# Shaping a minibinder against a YlbF family regulator

An arginine stood out in this site, a long, positively charged side chain on a helical surface rich in leucine, isoleucine and phenylalanine, with several glutamates farther along. The surface belonged to a YlbF family regulator, or possibly one domain of it, and our binder was a three-helix protein of 65 residues.

The target sequence: MNLEIYVGEIDERARELGNALARTDEYRALRQAIDAADKDRELVELRNRIHELETEIETSIRAGGEPDEDITKVYTELTEELQTKSGFQQLISAQANFEKVMFKVNETVTKGIEEGGDSRIILSS

The starting binder: MKKEQIRLIFEVRRYVEEKLEKLGVSNEEAYFIISFIAEQLLKNYVTREEIDVFIYTLYYAFRDR

Backbone model:
Amino acid sequence: MNLEIYVGEIDERARELGNALARTDEYRALRQAIDAADKDRELVELRNRIHELETEIETSIRAGGEPDEDITKVYTELTEELQTKSGFQQLISAQANFEKVMFKVNETVTKGIEEGGDSRIILSS
Amino acid sequence: MKKEQIRLIFEVRRYVEEKLEKLGVSNEEAYFIISFIAEQLLKNYVTREEIDVFIYTLYYAFRDR
């Protein structure tokens, strides 16, 4: 088998799959939720504040120490506040829906591998 | 959130950041990789809501760096 031709064929089929995925209602809803979250000033400010605390916590842990108790308390409070935002909840829901699509894709690819790998094994089952 | 849970979250965060950097992935690819790893490594240690926060905050930290 010419390895270069084989790799090119897989890439082309994967691109076609990606194009089909981009046209699903689930992907479009996920993109819309991401775009809406970027335009939600309150949500952006909250995630920037959380990011500052995450940087401080990460630095403390990398240094082999314990994060400041006051910093971890505020981090916990802000992450709980994030959970209450409708923009966050909509993004998580849209992500969950698209993950279901990707799970089905993975199952279908797996079935295709089994069918293409050894037809005698398939027939004996 | 307990101190041990916070430490675990940030150890997993570091692991994911290192993998994303090495792979050179797009934002869409990063979102799926973060989601997959968070589900596998955190699901027995933190709440689902805490996993959702992990995915969200790490994705935007990666995208916006």
């Amino acid at each position: 088998m010419n390895l270069e031709i084989y790799v090119g064929e897989i890439d082309e089929r994967a691109r076609e799959l990606g194009n089909a995925l981009a046209r699903t209602d689930e992907y479009r809803a996920l993109r819309q939720a991401i775009d809406a979250a970027d335009k939600d000033r309150e949500l952006v400010e909250l995630r920037n504040r959380i990011h500052e605390l995450e940087t401080e916590i990460e630095t403390s842990i990398r240094a082999g120490g314990e994060p400041d108790e006051d910093i971890t308390k505020v981090y916990t409070e802000l992450t709980e506040e994030l959970q209450t935002k409708s923009g966050f909840q909509q993004l998580i829901s849209a992500q969950a829906n698209f993950e279901k699509v990707m799970f089905k894709v993975n199952e279908t690819v797996t079935k295709g591998i089994e069918e293409g790998g050894d037809s005698r094994i398939i027939l004996s089952s | 959130m307990k101190k041990e849970q916070i430490r675990l979250i940030f150890e997993v965060r570091r692991y994911v950041e290192e993998k994303l950097e090495k792979l050179g992935v797009s934002n869409e690819e990063a979102y799926f990789i973060i989601s997959f790893i968070a589900e596998q490594l955190l699901k027995n240690y933190v709440t689902r809501e805490e996993i959702d926060v992990f995915i969200y905050t790490l994705y935007y930290a990666f995208r916006d760096r």

Every structure here was a model, and every gain, loss or tie in binding was computed rather than measured.

At the outset, the binder's first helix lay against target E54, I57, I61 and Y75, and its second reached Q95 and F98. Its third ran past the target's arginine, R47, and the hydrophobic L82, F88 and L91. Each variant was built on the best design so far, which we called the working design.

## 1. D64->Y

We began near the end of the binder's third helix, where D64 only grazed target R47. With D64->Y, the variant was likely a far poorer binder, and we kept the starting design. The binder settled into a different pose, the tyrosine just brushing target Y27 and R31. Perhaps the original arrangement could not accommodate a bulky ring here.

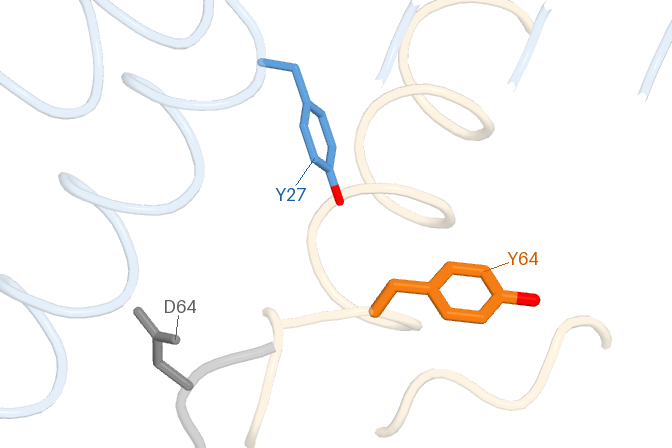
D64->Y near target Y27, with the old binder laid onto the new pose, the old side chain in gray, the new in orange and target residues in blue. The close-ups each come from a single predicted structure, whose polar contacts are dashed; the description keeps to bonds found in a majority of the models.

## 2. T57->K

Binder T57, in the third helix, rested on target I50 and hydrogen-bonded to E54. What followed from T57->K was a large predicted impairment, so it was set aside. The lysine did form a salt bridge with target E54, and it lay against I50 and R47. Putting a positive charge beside an arginine and a hydrophobic side chain probably cost more than the bridge repaid.

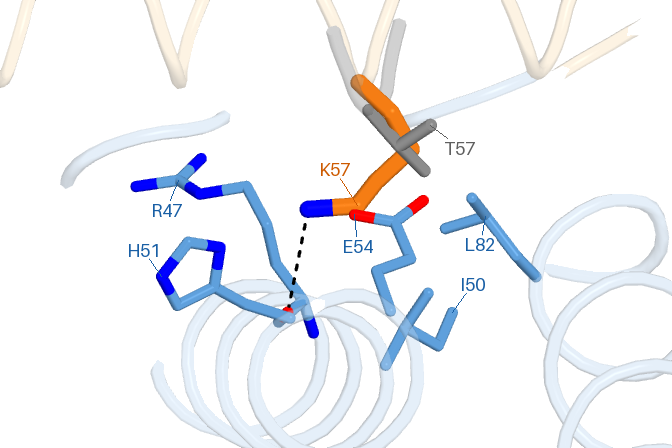
T57->K among target R47, I50, H51, E54 and L82.

## 3. M1->A and I55->M

Binder M1, at the chain's tip, skimmed target Y75 and T76, while I55 in the third helix had no lasting contact. With M1->A and I55->M, the binder was predicted to grip worse, and neither was kept. M55 reached target Q95, but A1 touched nothing steadily, and binder I6 lost target T72. The first helix may have loosened, though we could not separate the two substitutions.

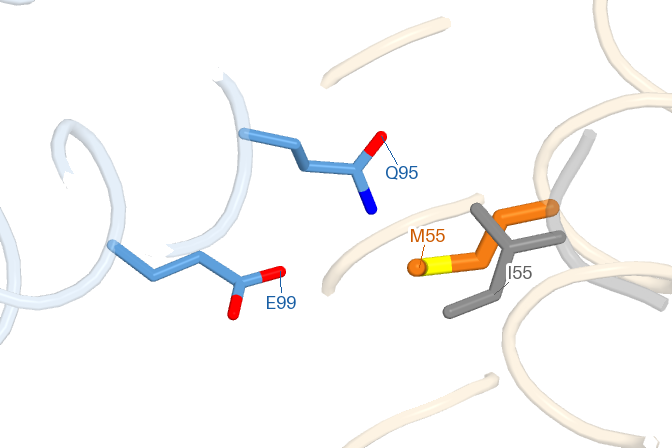
I55->M beside target Q95 and E99.

## 4. F10->M and Y60->F

In the binder's first helix, F10 sat against target E54, I57, E58, I61 and Y75. In the third, Y60 leaned on target R47. Together, F10->M and Y60->F made for a better binder in the prediction, and this became the working design.

M10 kept all those partners except E58, and F60 added target I34. Binder I6 gained target I57 and Y75, and binder R13 hydrogen-bonded to H51, although binder R7 lost its bond to the G65 backbone. Flexible methionine may have let the helix settle, and shedding a hydroxyl may have suited the nonpolar I34, but the credit belonged to the pair.

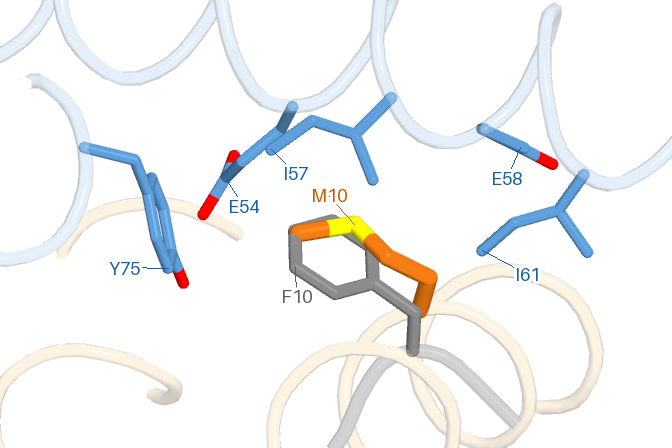
F10->M among target E54, I57, E58, I61 and Y75.

## 5. R13->W

R13, in the binder's first helix, now made salt bridges with target E54 and E58 as well as its hydrogen bond to H51. Grafting R13->W onto the working design loosened its predicted grip, so the arginine stayed. Tryptophan lay against target H51 and E58 but replaced none of those polar bonds. This acidic patch seemed to prefer an opposite charge to a large ring.

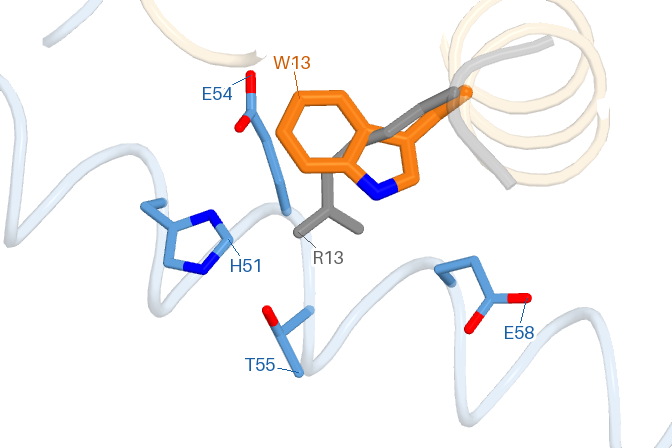
R13->W near target H51, E54, T55 and E58.

## 6. V25->A

Binder V25 sat in the loop after the first helix, with no regular contact with the target. V25->A was likely on par with the working design and was not adopted. The alanine was equally out of reach, which presumably explained the tie.

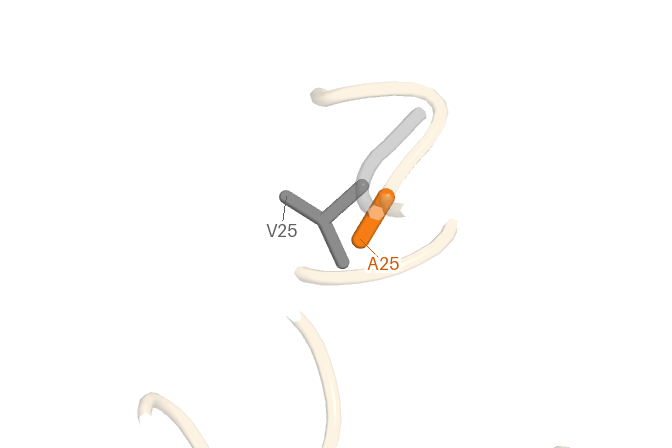
V25->A, with no target residue close enough to be drawn.

## 7. E28->Y and I55->W

Binder E28, in the second helix, brushed target Y27 and R31, and binder I55 by now brushed Q95. We saw no net effect on predicted binding from E28->Y and I55->W, and kept neither. Y28 hardly met target Y27, whereas W55 spread over L91, I92 and Q95. Binder V53 meanwhile lost target L82 and Q83, so gains in one place may have been offset in another.

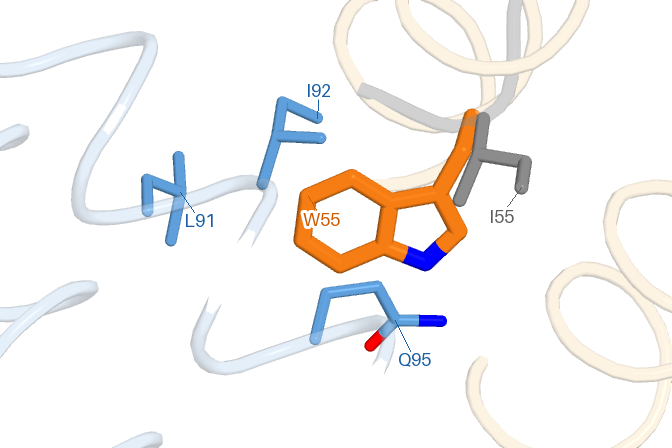
I55->W against target L91, I92 and Q95.

## 8. T57->M

Binder T57 still touched target I50 and hydrogen-bonded to E54. With T57->M, the binder was expected to grip better, and the variant became the working design.

Methionine gave up the hydrogen bond but nestled among target R47, I50, H51 and E54. Elsewhere, binder F60 gained target L91, F32 gained M102 and S35 bonded to E99, while binder R13 and Y31 each lost a hydrogen bond. The comparison with lysine was instructive, since both side chains are long and flexible. This pocket apparently welcomed the length, provided it came without a positive charge.

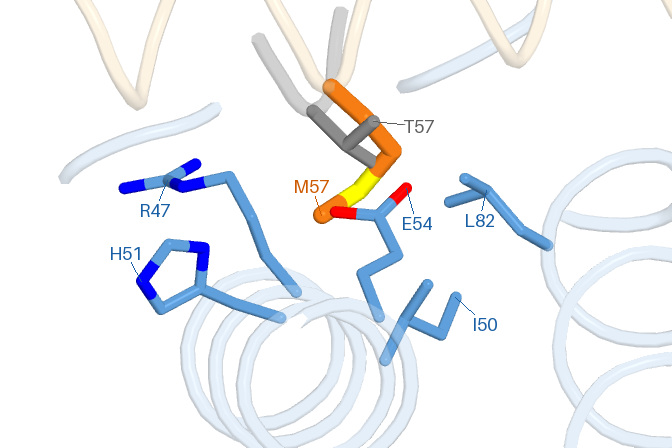
T57->M among target R47, I50, H51, E54 and L82.

## 9. F32->Y and D52->L

F32, in the binder's second helix, rested on target F98 and M102, and D52, in the third, on target F88 and I92. F32->Y with D52->L made for a worse binder by computation, and both were dropped. Y32 had no stable contact, and L52 retained only I92. An added hydroxyl could have been unwelcome on the oily F98 and M102 patch, but the leucine may have shared the blame.

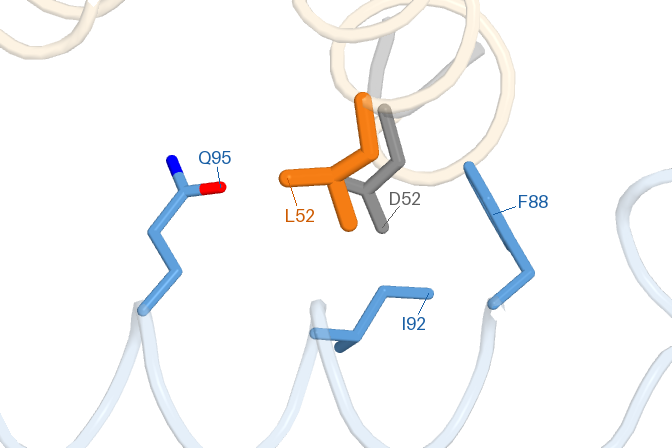
D52->L near target F88, I92 and Q95.

## 10. E17->L

Binder E17, in the first helix, lay close to target E58, one negative charge facing another. Introducing E17->L left the predicted grip unchanged, and we retained the glutamate. Leucine removed the like-charge pairing but found no partner of its own. The repulsion had probably been mild, as it often is where water can screen it.

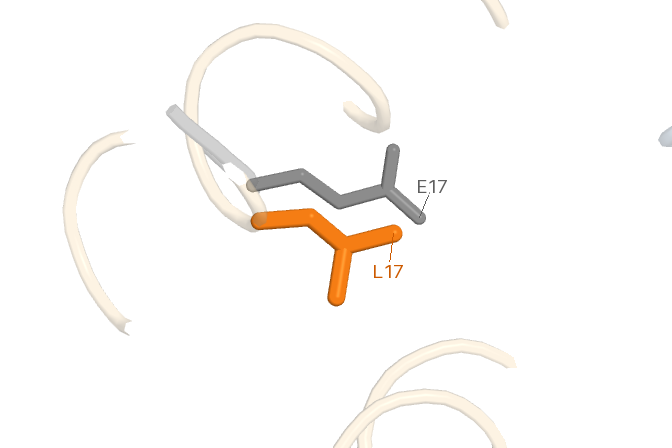
E17->L, with no target residue near enough to be shown.

## 11. D52->Y and Y56->W

In the binder's third helix, D52 touched target F88 and I92, and Y56 touched target R47, L82, F88 and L91. With D52->Y and Y56->W, the variant was likely level with the working design, which we kept. Y52 met target I92 and Q95 and hydrogen-bonded to E99, while W56 lay against A37, L43, R47, F88 and L91. Binder F32 lost target M102 and binder S35 lost E99, which may have balanced the account.

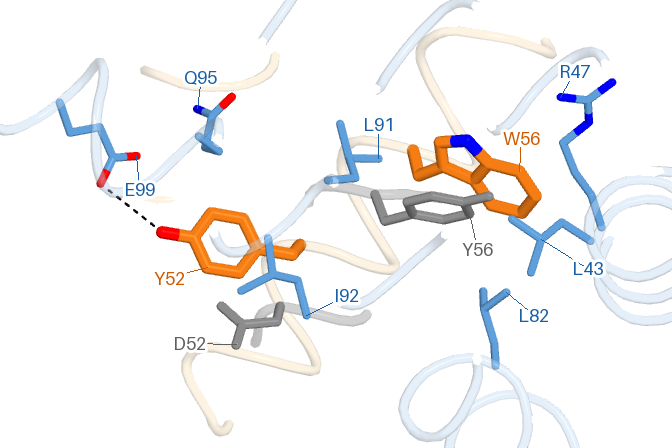
Y56->W and D52->Y among target L43, R47, L82, L91, I92, Q95 and E99.

## 12. D52->Y

Next came D52->Y alone, replacing the binder aspartate that lay on target F88 and I92. There was no net change in computed binding, and it was not carried forward. Tyrosine again reached target I92, Q95 and E99, and binder F32 and S35 again lost M102 and E99. The ring seemed to trade contacts more than add them.

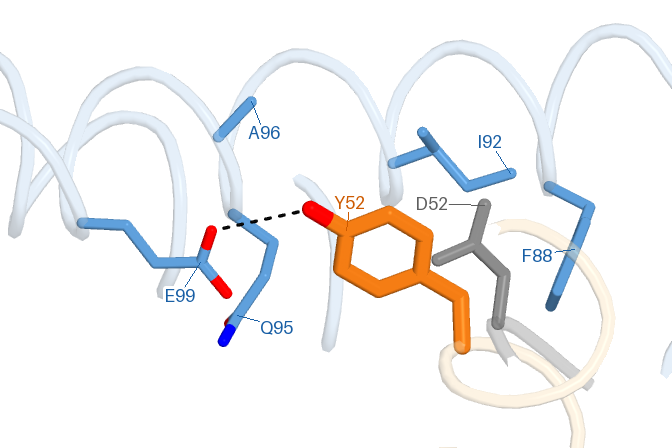
D52->Y near target F88, I92, Q95, A96 and E99.

## 13. Y31->L and Y56->W

Binder Y31, in the second helix, leaned on target Q95, while binder Y56 sat among target R47, L82, F88 and L91. With Y31->L and Y56->W, the binder gripped better in the model, giving us a new working design.

L31 only skimmed target L30 and Q95. W56, however, lay against L30, I34, F88, L91 and Q95, and hydrogen-bonded to Q95. Binder M57 also gained target L82. Tryptophan had sat differently in variant 11, where binder Y31 was still present, so the smaller leucine may have made room for it. Neither substitution was tested alone, and this remained an inference.

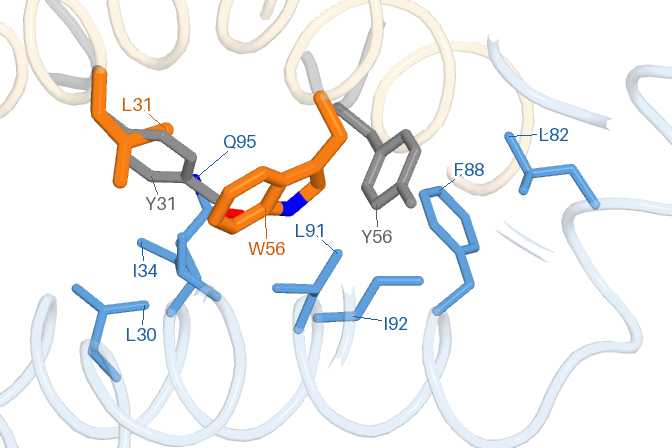
Y56->W and Y31->L among target L30, I34, L82, F88, L91, I92 and Q95.

## 14. E50->G and I55->G

In the binder's third helix, E50 grazed target Q83 and I55 grazed Q95. E50->G and I55->G made for a far worse predicted binder, and we discarded them. No reliable pose emerged, so there were no contacts to read. Glycine favors helices poorly, and the substitutions may have destabilized the helix that carried much of the interface.

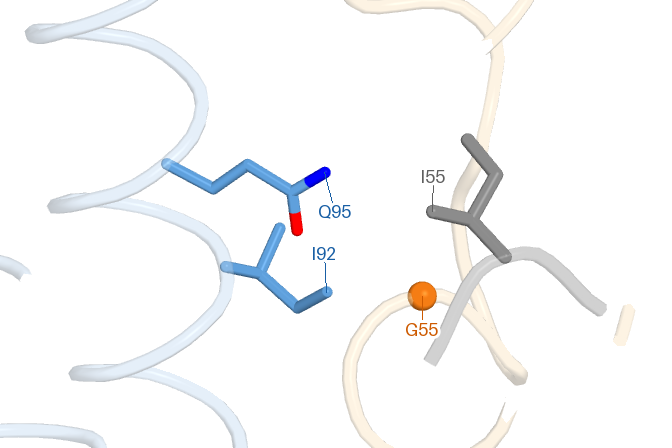
I55->G near target I92 and Q95.

## 15. E49->L and F60->H

On the same binder helix, E49 touched target Q83, and F60 rested on target R47 and L91. Adding E49->L and F60->H weakened the modelled grip, so the working design stood. L49 met target E80 and Q83. H60 hydrogen-bonded to R47 but lost L91, and binder W56 parted from Q95. A smaller, polar ring may have filled this spot less well, although the leucine's share was unknown.

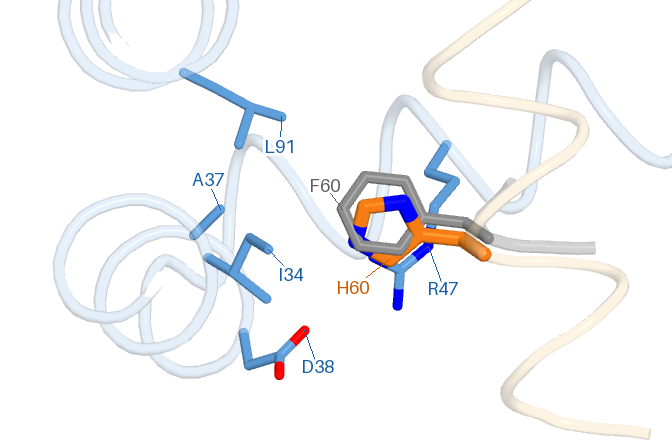
F60->H among target I34, A37, D38, R47 and L91.

## 16. N44->D and D52->Y

Binder N44, in a loop, made no persistent contact, and binder D52 still lay on target F88 and I92. N44->D with D52->Y was likely a match for the working design, and neither was retained. D44 found no partner, while Y52 exchanged target F88 for Q95 and binder S35 lost its bond to E99. Once more, it looked like an even trade.

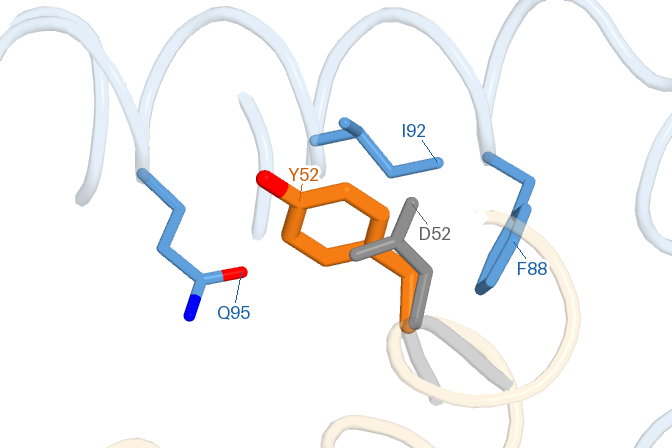
D52->Y beside target F88, I92 and Q95.

## 17. K19->L and D64->N

Binder K19, in the first helix, had no steady partner, whereas binder D64 now formed a salt bridge with target R47. Predicted binding was about the same after K19->L and D64->N, and we left both out. L19 made no lasting contact, and N64 merely brushed R47. The bridge appeared dispensable, suggesting that the earlier tyrosine's trouble lay more in bulk than in lost charge.

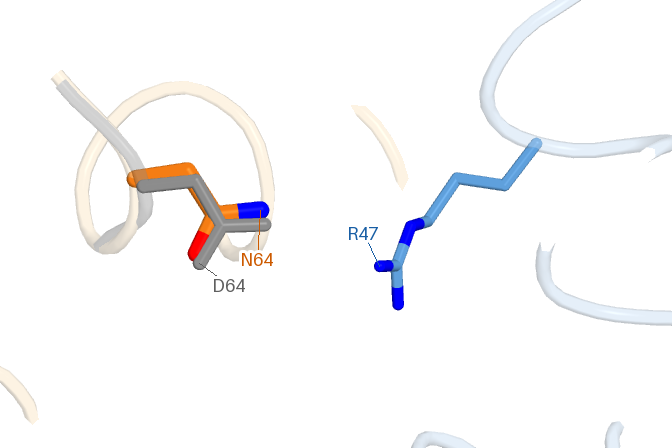
D64->N beside target R47.

## What the predictions favored

The best design came from variant 13 and carried F10->M, Y31->L, Y56->W, T57->M and Y60->F. It was predicted to bind far better than the start, with a confidently modelled interface.

The final binder: MKKEQIRLIMEVRRYVEEKLEKLGVSNEEALFIISFIAEQLLKNYVTREEIDVFIWMLYFAFRDR

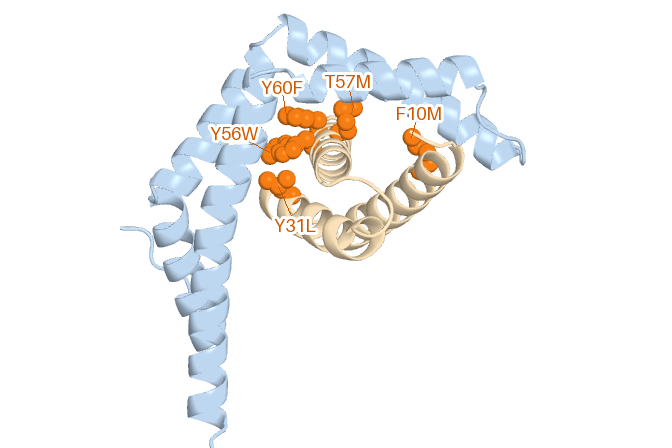
The whole final complex, with the target in pale blue, the binder in pale orange and the side chains that differ from the start as orange spheres.

The predictions favored a largely hydrophobic face on the binder's third helix. Position 57 wanted a long, uncharged side chain between target R47, I50 and L82. Tryptophan at binder 56, paired with leucine at 31, covered target L30, I34, F88 and L91 and bonded to Q95. Binder F60 lay on target R47 and L91, and binder V53 on L82 and F88.

On the other helices, the favored design placed binder I6 and M10 against target I57 and Y75, and binder F32 against F98 and M102. Charge earned its place most clearly at binder R13, facing target E54 and E58.

The predictions argued against lysine at binder 57, tryptophan at 13, tyrosine at 64 and paired glycines in the third helix. More tentatively, they argued against more polar rings at 32 and 60. Substitutions away from the interface, and extra contacts that displaced existing ones, brought no predicted benefit.